Engineer: The target is a DUF6894 domain-containing protein from Lichenibacterium: MPRYYFDIYDNENLFQDDYGIELESLYAARDQAIALLPDVARDVLPDGDHHTFKAVVKCRERRVRYVVSLTLDGAWVEPPTYAEGEPAPP

The starting nanobody, numbered sequentially along its chain, is: QVQLVESGGGLVQAGGSLRLSCAASGISLGFARTAWYRQDPGKQRALVARIRFFNRTDYDDSVKGRFTISRDNAKNTVHLQMNSLKPEDTAVYYCNAREPYHGEDYWGQGTQVTVSS

Co-folded model of the target and the binder:
Amino acid sequence: MPRYYFDIYDNENLFQDDYGIELESLYAARDQAIALLPDVARDVLPDGDHHTFKAVVKCRERRVRYVVSLTLDGAWVEPPTYAEGEPAPP
Amino acid sequence: QVQLVESGGGLVQAGGSLRLSCAASGISLGFARTAWYRQDPGKQRALVARIRFFNRTDYDDSVKGRFTISRDNAKNTVHLQMNSLKPEDTAVYYCNAREPYHGEDYWGQGTQVTVSS
Repeated sequence: MPRYYFDIYDNENLFQDDYGIELESLYAARDQAIALLPDVARDVLPDGDHHTFKAVVKCRERRVRYVVSLTLDGAWVEPPTYAEGEPAPP
Repeated sequence: QVQLVESGGGLVQAGGSLRLSCAASGISLGFARTAWYRQDPGKQRALVARIRFFNRTDYDDSVKGRFTISRDNAKNTVHLQMNSLKPEDTAVYYCNAREPYHGEDYWGQGTQVTVSS
């Protein structure tokens, strides 16, 4: 079976896949990359309001074949008050 | 086919050390959630240590400072360094890995650790 490598980013943090895994097709590798991102997010979050998790699929020759991202962008609609745990404004 | 094979168990005196190893095939431990569990007779398996993405680690409170989980991505192995062993550490230890693509948990056959007083 073809071998694929999955480099994973959390913003600028890189995990480079040196082992890889044999999968039946490039489409299976795409599905694996998509499936990895929720697991990465579960391991990292909560950790602030902004993350771009990215998976990069490389073939045996280490050429990029597929890229997928999962982005977290959180924002307060109304800033929390002192009674809700935020320090009082000056 | 996914296989996990534990080794490194055995009999050791209290205060001693053991290093457990888990070798994997059919799954990349680099992006699998990999953990060591222990099982006492008649009980469910209990988490001892886990290594997650970006080498984040979790430990049961009873082993913090004594046990260290680590991963060798090139050899596709995970290790549990067990120091300052106590008789209550006696159990069967299992390697666990969770595959992200299908979400399945895989288990090794277990390795016996026996700590004598």

Analyst: All structures and binding effects here are computed, not measured, and may be mistaken.

Engineer: What does F53→Y in the binder's CDR2 do?

Analyst: Predicted affinity is higher, so this becomes the incumbent. The ring keeps its contacts with target D39, V40 and D43, reaches I8 and L36, and adds a hydrogen bond to D39. Tyrosine seems to suit a helix that mixes greasy and acidic side chains.

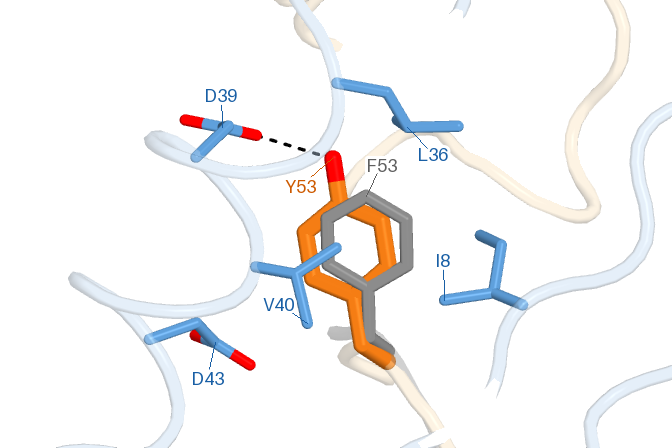
F53→Y beside target I8, L36, D39, V40 and D43, with the old side chain gray, the new one orange and the target blue. Only one of the repeated predictions is pictured each time, with dashes for its possible hydrogen bonds; the text goes by what most predictions agree on, which may be fewer bonds.

Engineer: Next, I27→M in CDR1, with F54→M and R56→N in CDR2?

Analyst: Computed binding goes down, and no reliable pose emerges. I27 only grazes the target, but F54 covers target I8, F15, V40 and V44, and R56 hydrogen-bonds to the backbone of D43. Losing either could matter.

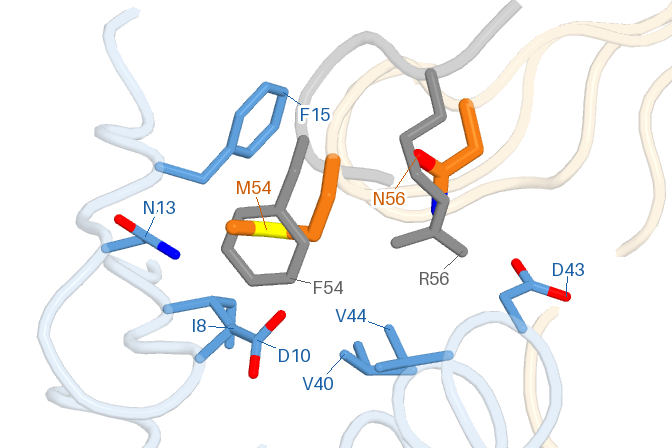
F54→M and R56→N near target I8, F15, V40, D43 and V44.

Engineer: What about R33→A in CDR1, with Y53→D and R56→V?

Analyst: That is predicted to be very damaging, leaving the pose uncertain. It removes R33's salt bridge to target D39 and puts an acid where Y53 meets D39 and D43, so charge repulsion is a plausible cause.

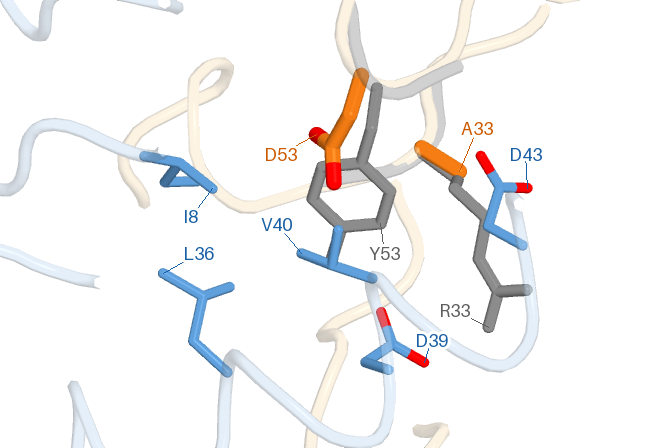
Y53→D and R33→A, overlaid on the earlier pose, near target L36, D39, V40 and D43.

Engineer: And Y53→K and F54→W, with P100→H in CDR3?

Analyst: By the model, this is far less likely to bind, with no dependable pose. Lysine might complement the target's acids, but it gives up Y53's ring, while tryptophan may crowd F54's site. P100's contact with target D39 is also at stake.

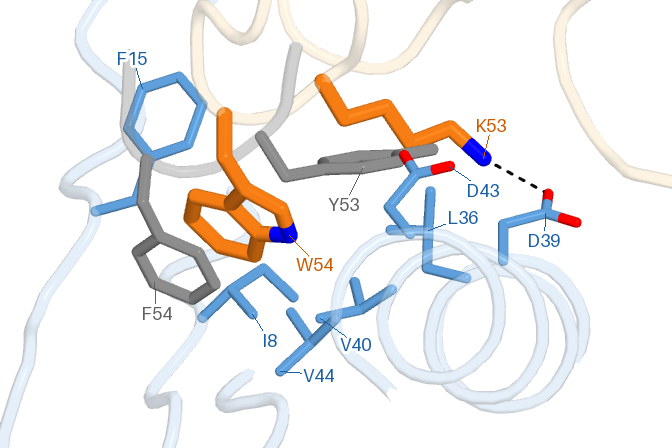
F54→W and Y53→K near target I8, F15, D39, D43 and V44.

Engineer: How do F31→L in CDR1 and H102→L in CDR3 fare?

Analyst: Computed binding goes up sharply, and both are carried forward. L31 retains target F6 and L36, gives up I21, and gains I8, F15 and D17, perhaps fitting better between strand and helix. Neither residue at 102 makes lasting contact here, though a contribution cannot be excluded.

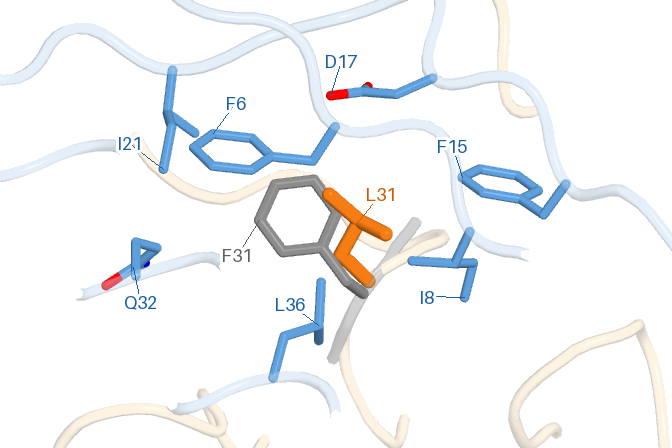
F31→L among target F6, I8, F15, D17, I21 and L36.

Engineer: Suppose the next step is P100→S and Y101→W in CDR3?

Analyst: The pair is predicted to impair binding. Serine loses proline's contact with target L36, and tryptophan keeps only A35 of tyrosine's partners D31, Q32 and A35. The loop appears to cover less of the helix.

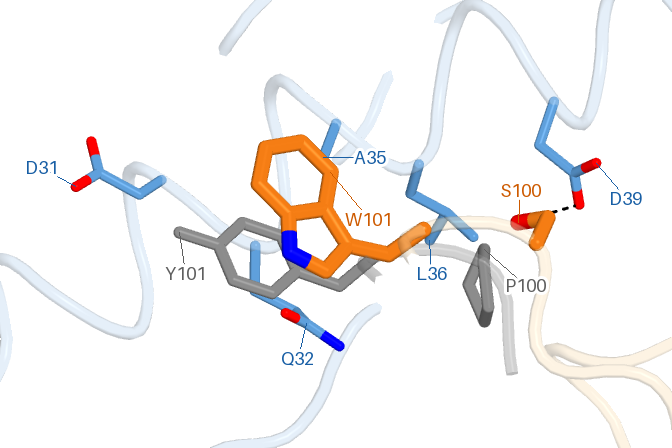
Y101→W and P100→S beside target D31, Q32, A35, L36 and D39.

Engineer: What of G30→W and L31→F in CDR1, plus F54→Y?

Analyst: Predicted affinity is much lower. W30 reaches target F15 and D17, but F31 loses F15, and Y54 loses I8, Y9, N13 and L14. Binder S28's hydrogen bond to target D17 also disappears. The added bulk may spoil the fit against the strands.

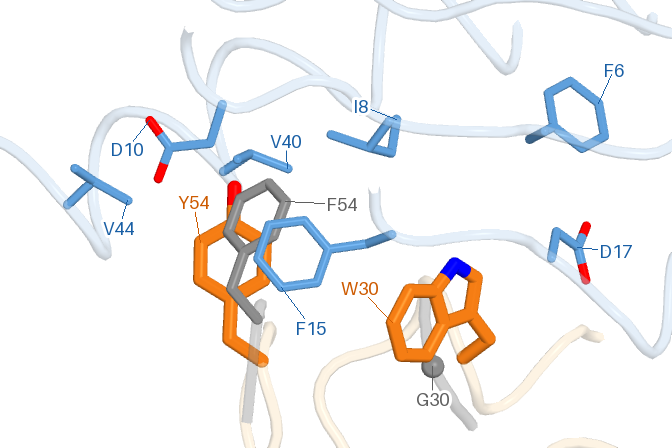
F54→Y and G30→W near target I8, D10, F15, D17 and V44.

Engineer: And Y53→N alone?

Analyst: It is less likely to bind, by the model. Asparagine hydrogen-bonds to target D43 but loses I8, L36 and D39. A small polar group apparently cannot stand in for the ring.

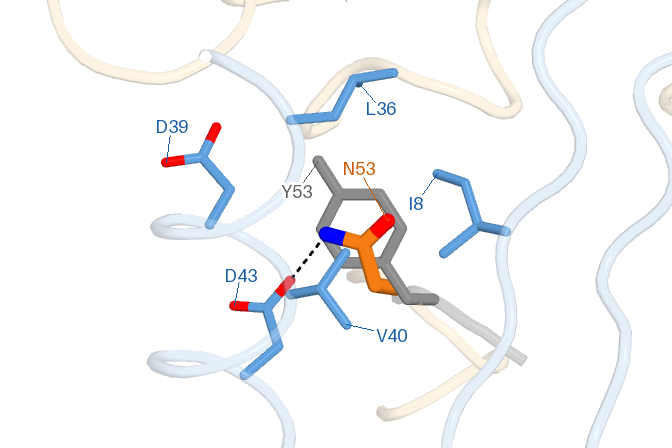
Y53→N beside target I8, L36, D39, V40 and D43.

Engineer: How about G30→R with Y101→H?

Analyst: Computed binding drops steeply, and the model finds no convincing pose. Arginine may be too large where glycine just brushes target F15, and histidine offers less surface to D31, Q32 and A35. The two effects cannot be separated.

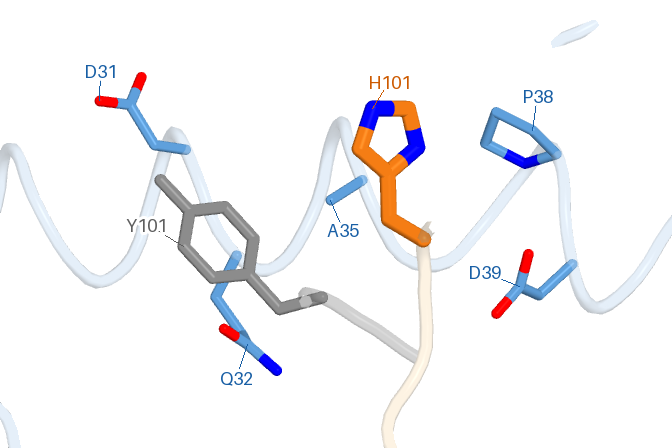
Y101→H near target D31, Q32 and A35.

Engineer: What happens with I27→F, Y101→W and, also in CDR3, E104→L?

Analyst: This step is predicted to be advantageous and gives a new incumbent. W101 now hydrogen-bonds to target Q32, including its backbone, while resting against A35. F27 remains peripheral, and L104 has no stable contact, though it removes a negative charge from a binder facing an acidic target. Tryptophan's different showing alongside S100 suggests that context matters.

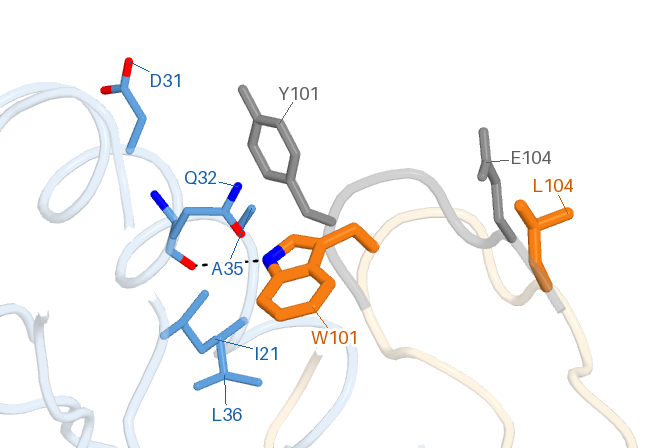
Y101→W and E104→L with target D31, Q32, A35 and L36.

Engineer: Then F27→I, R52→K in CDR2, and P100→E?

Analyst: Predicted affinity falls. K52 still touches target D43 but lacks arginine's salt bridge and backbone hydrogen bond. E100 loses target L36 and sets an acid against D39, probably a poor match. Position 27 stays marginal.

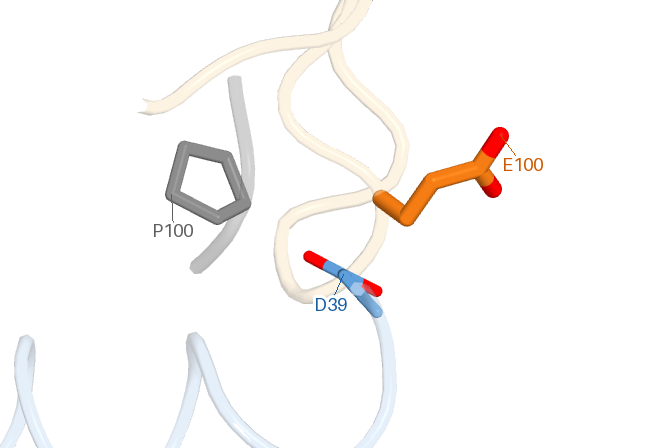
P100→E beside target D39, with the old binder overlaid on the new pose.

Engineer: And F27→I and R52→K with T34→N in CDR1?

Analyst: These are predicted to impair binding. Lysine again forfeits both polar links to target D43, while binder F54 loses V44 and W101 loses A35. Position 34 has no lasting contact either way.

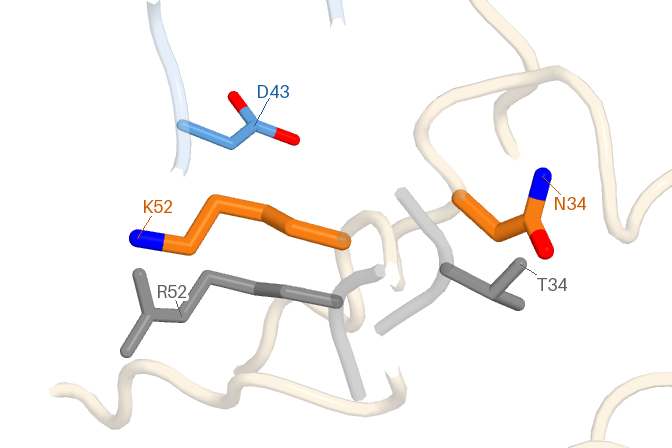
R52→K and T34→N with target D43.

Engineer: What about S28→I, G30→I and R33→Y, all in CDR1?

Analyst: The model rates this less likely to bind. I28 touches target F6, G20 and I21 but cannot make serine's hydrogen bond to D17, which I30 also contacts. Y33 hydrogen-bonds to target D43 at the cost of salt bridges to D39 and D43. Extra packing seems not to repay those polar losses.

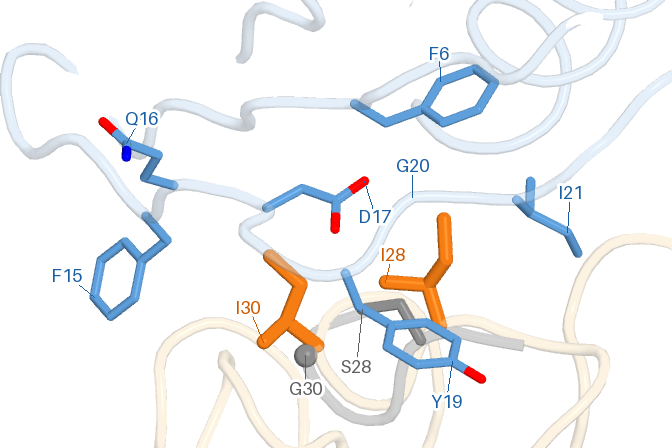
S28→I and G30→I near target F6, D17, Y19, G20 and I21.

Engineer: And just F27→I with R52→K?

Analyst: Computed binding goes down. Besides the lost arginine bonds to target D43, binder W101 no longer hydrogen-bonds to Q32. The pair is costly by itself, and position 27's faint contacts make lysine the likelier cause.

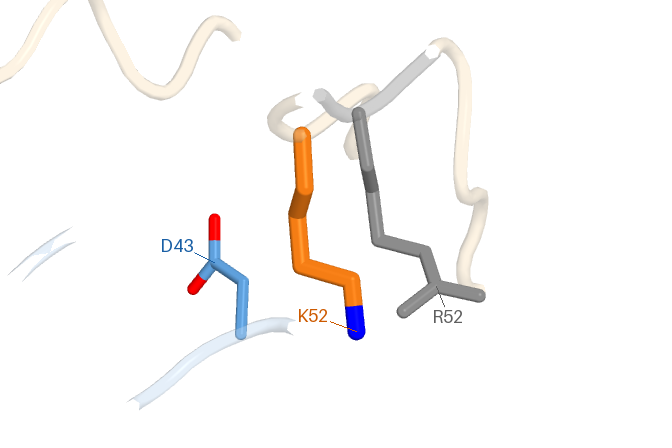
R52→K beside target D43.

Engineer: What about F27→I and R52→K with E99→Y in CDR3?

Analyst: Predicted affinity is higher, and all three replacements enter the incumbent. Only E99→Y distinguishes this from the previous step, so it earns the credit. Neither residue at 99 touches the target consistently, so contacts do not explain the gain. Shedding negative charge or reshaping CDR3 might.

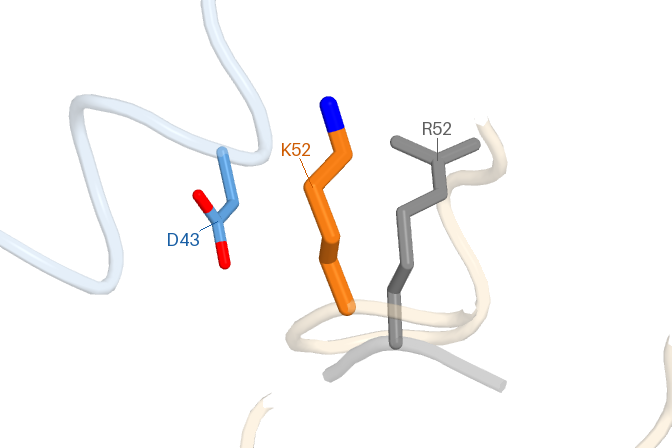
R52→K next to target D43.

Engineer: How do S28→N, G30→Y and R56→S fare?

Analyst: They are predicted to be damaging. N28 and Y30 add hydrogen bonds to the target backbone at G20 and Q16, but S56 gives up contacts with D43 and V44 and a salt bridge to D47. The pose shifts, and binder L31 loses target I8, F15 and D17, which may outweigh the additions.

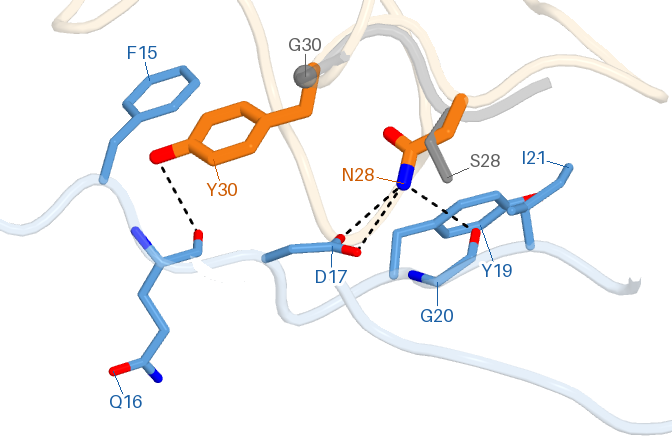
S28→N and G30→Y near target F15, Q16, D17, Y19 and G20, with the old binder overlaid on the new pose.

Engineer: And L31→F with L102→V?

Analyst: By the model, binding is far less likely. F31 trades target D17 for L36. In the incumbent, L102 now lies against target I21 and Q32, whereas the shorter valine only grazes Q32. Binder W101 also loses F6 and A35. Either replacement could be responsible.

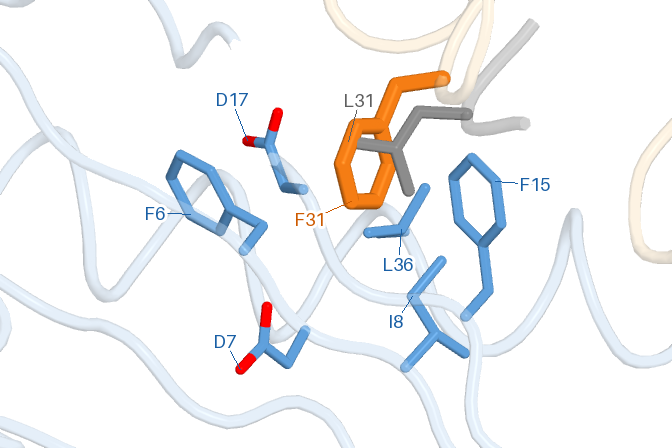
L31→F among target F6, I8, F15, D17 and L36.

Engineer: What about P100→S with D105→E in CDR3?

Analyst: They are predicted to be tolerated, with no clear change, so the incumbent stays. Serine loosens the contact with target D39, while position 105 keeps its charge and stays off the interface.

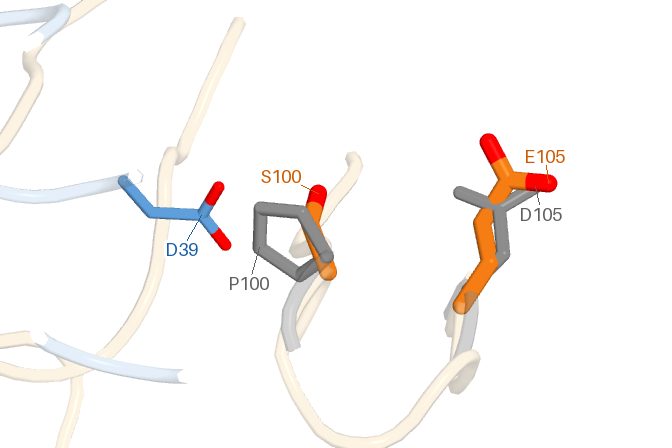
P100→S and D105→E with target D39.

Engineer: Which design is best overall?

Analyst: The one carrying F31→L, R52→K, F53→Y, E99→Y, Y101→W, H102→L and E104→L. Its modelled interface is confident, and its predicted binding is far better than the start's: QVQLVESGGGLVQAGGSLRLSCAASGISLGLARTAWYRQDPGKQRALVARIKYFNRTDYDDSVKGRFTISRDNAKNTVHLQMNSLKPEDTAVYYCNARYPWLGLDYWGQGTQVTVSS

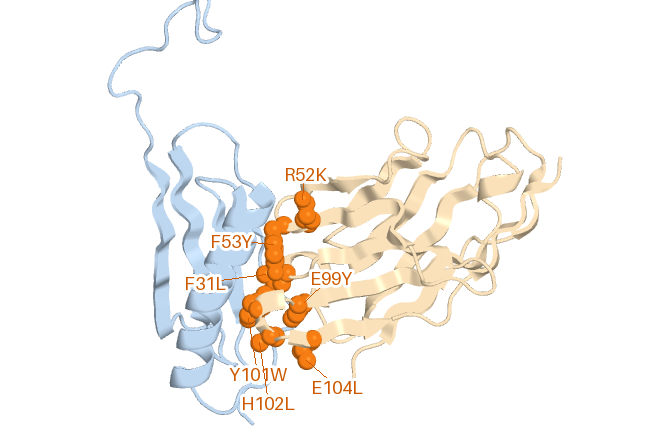
The final complex, with the target pale blue, the binder pale orange and the changed side chains as orange spheres.

Engineer: What does this target want from a binder?

Analyst: The predictions favor hydrophobic packing bordered by polar partners for the target's acids. Binder L31 and F54 cover the strand surface around target F6, I8 and F15. Y53 lies along the helix at target L36 to D43, while W101 and L102 meet it around Q32. Binder R33 and R56 supply positive charge for target D43 and D47, and S28 hydrogen-bonds to D17. Tyrosine is preferred to glutamate at 99, while lysine at 52 is carried along without evidence of benefit.

The predictions argue against losing the ring at 53. From combined replacements, they also caution against enlarging G30 or L31, changing F54, shortening L102, removing R33 or R56, and placing acids near target D39 and D43.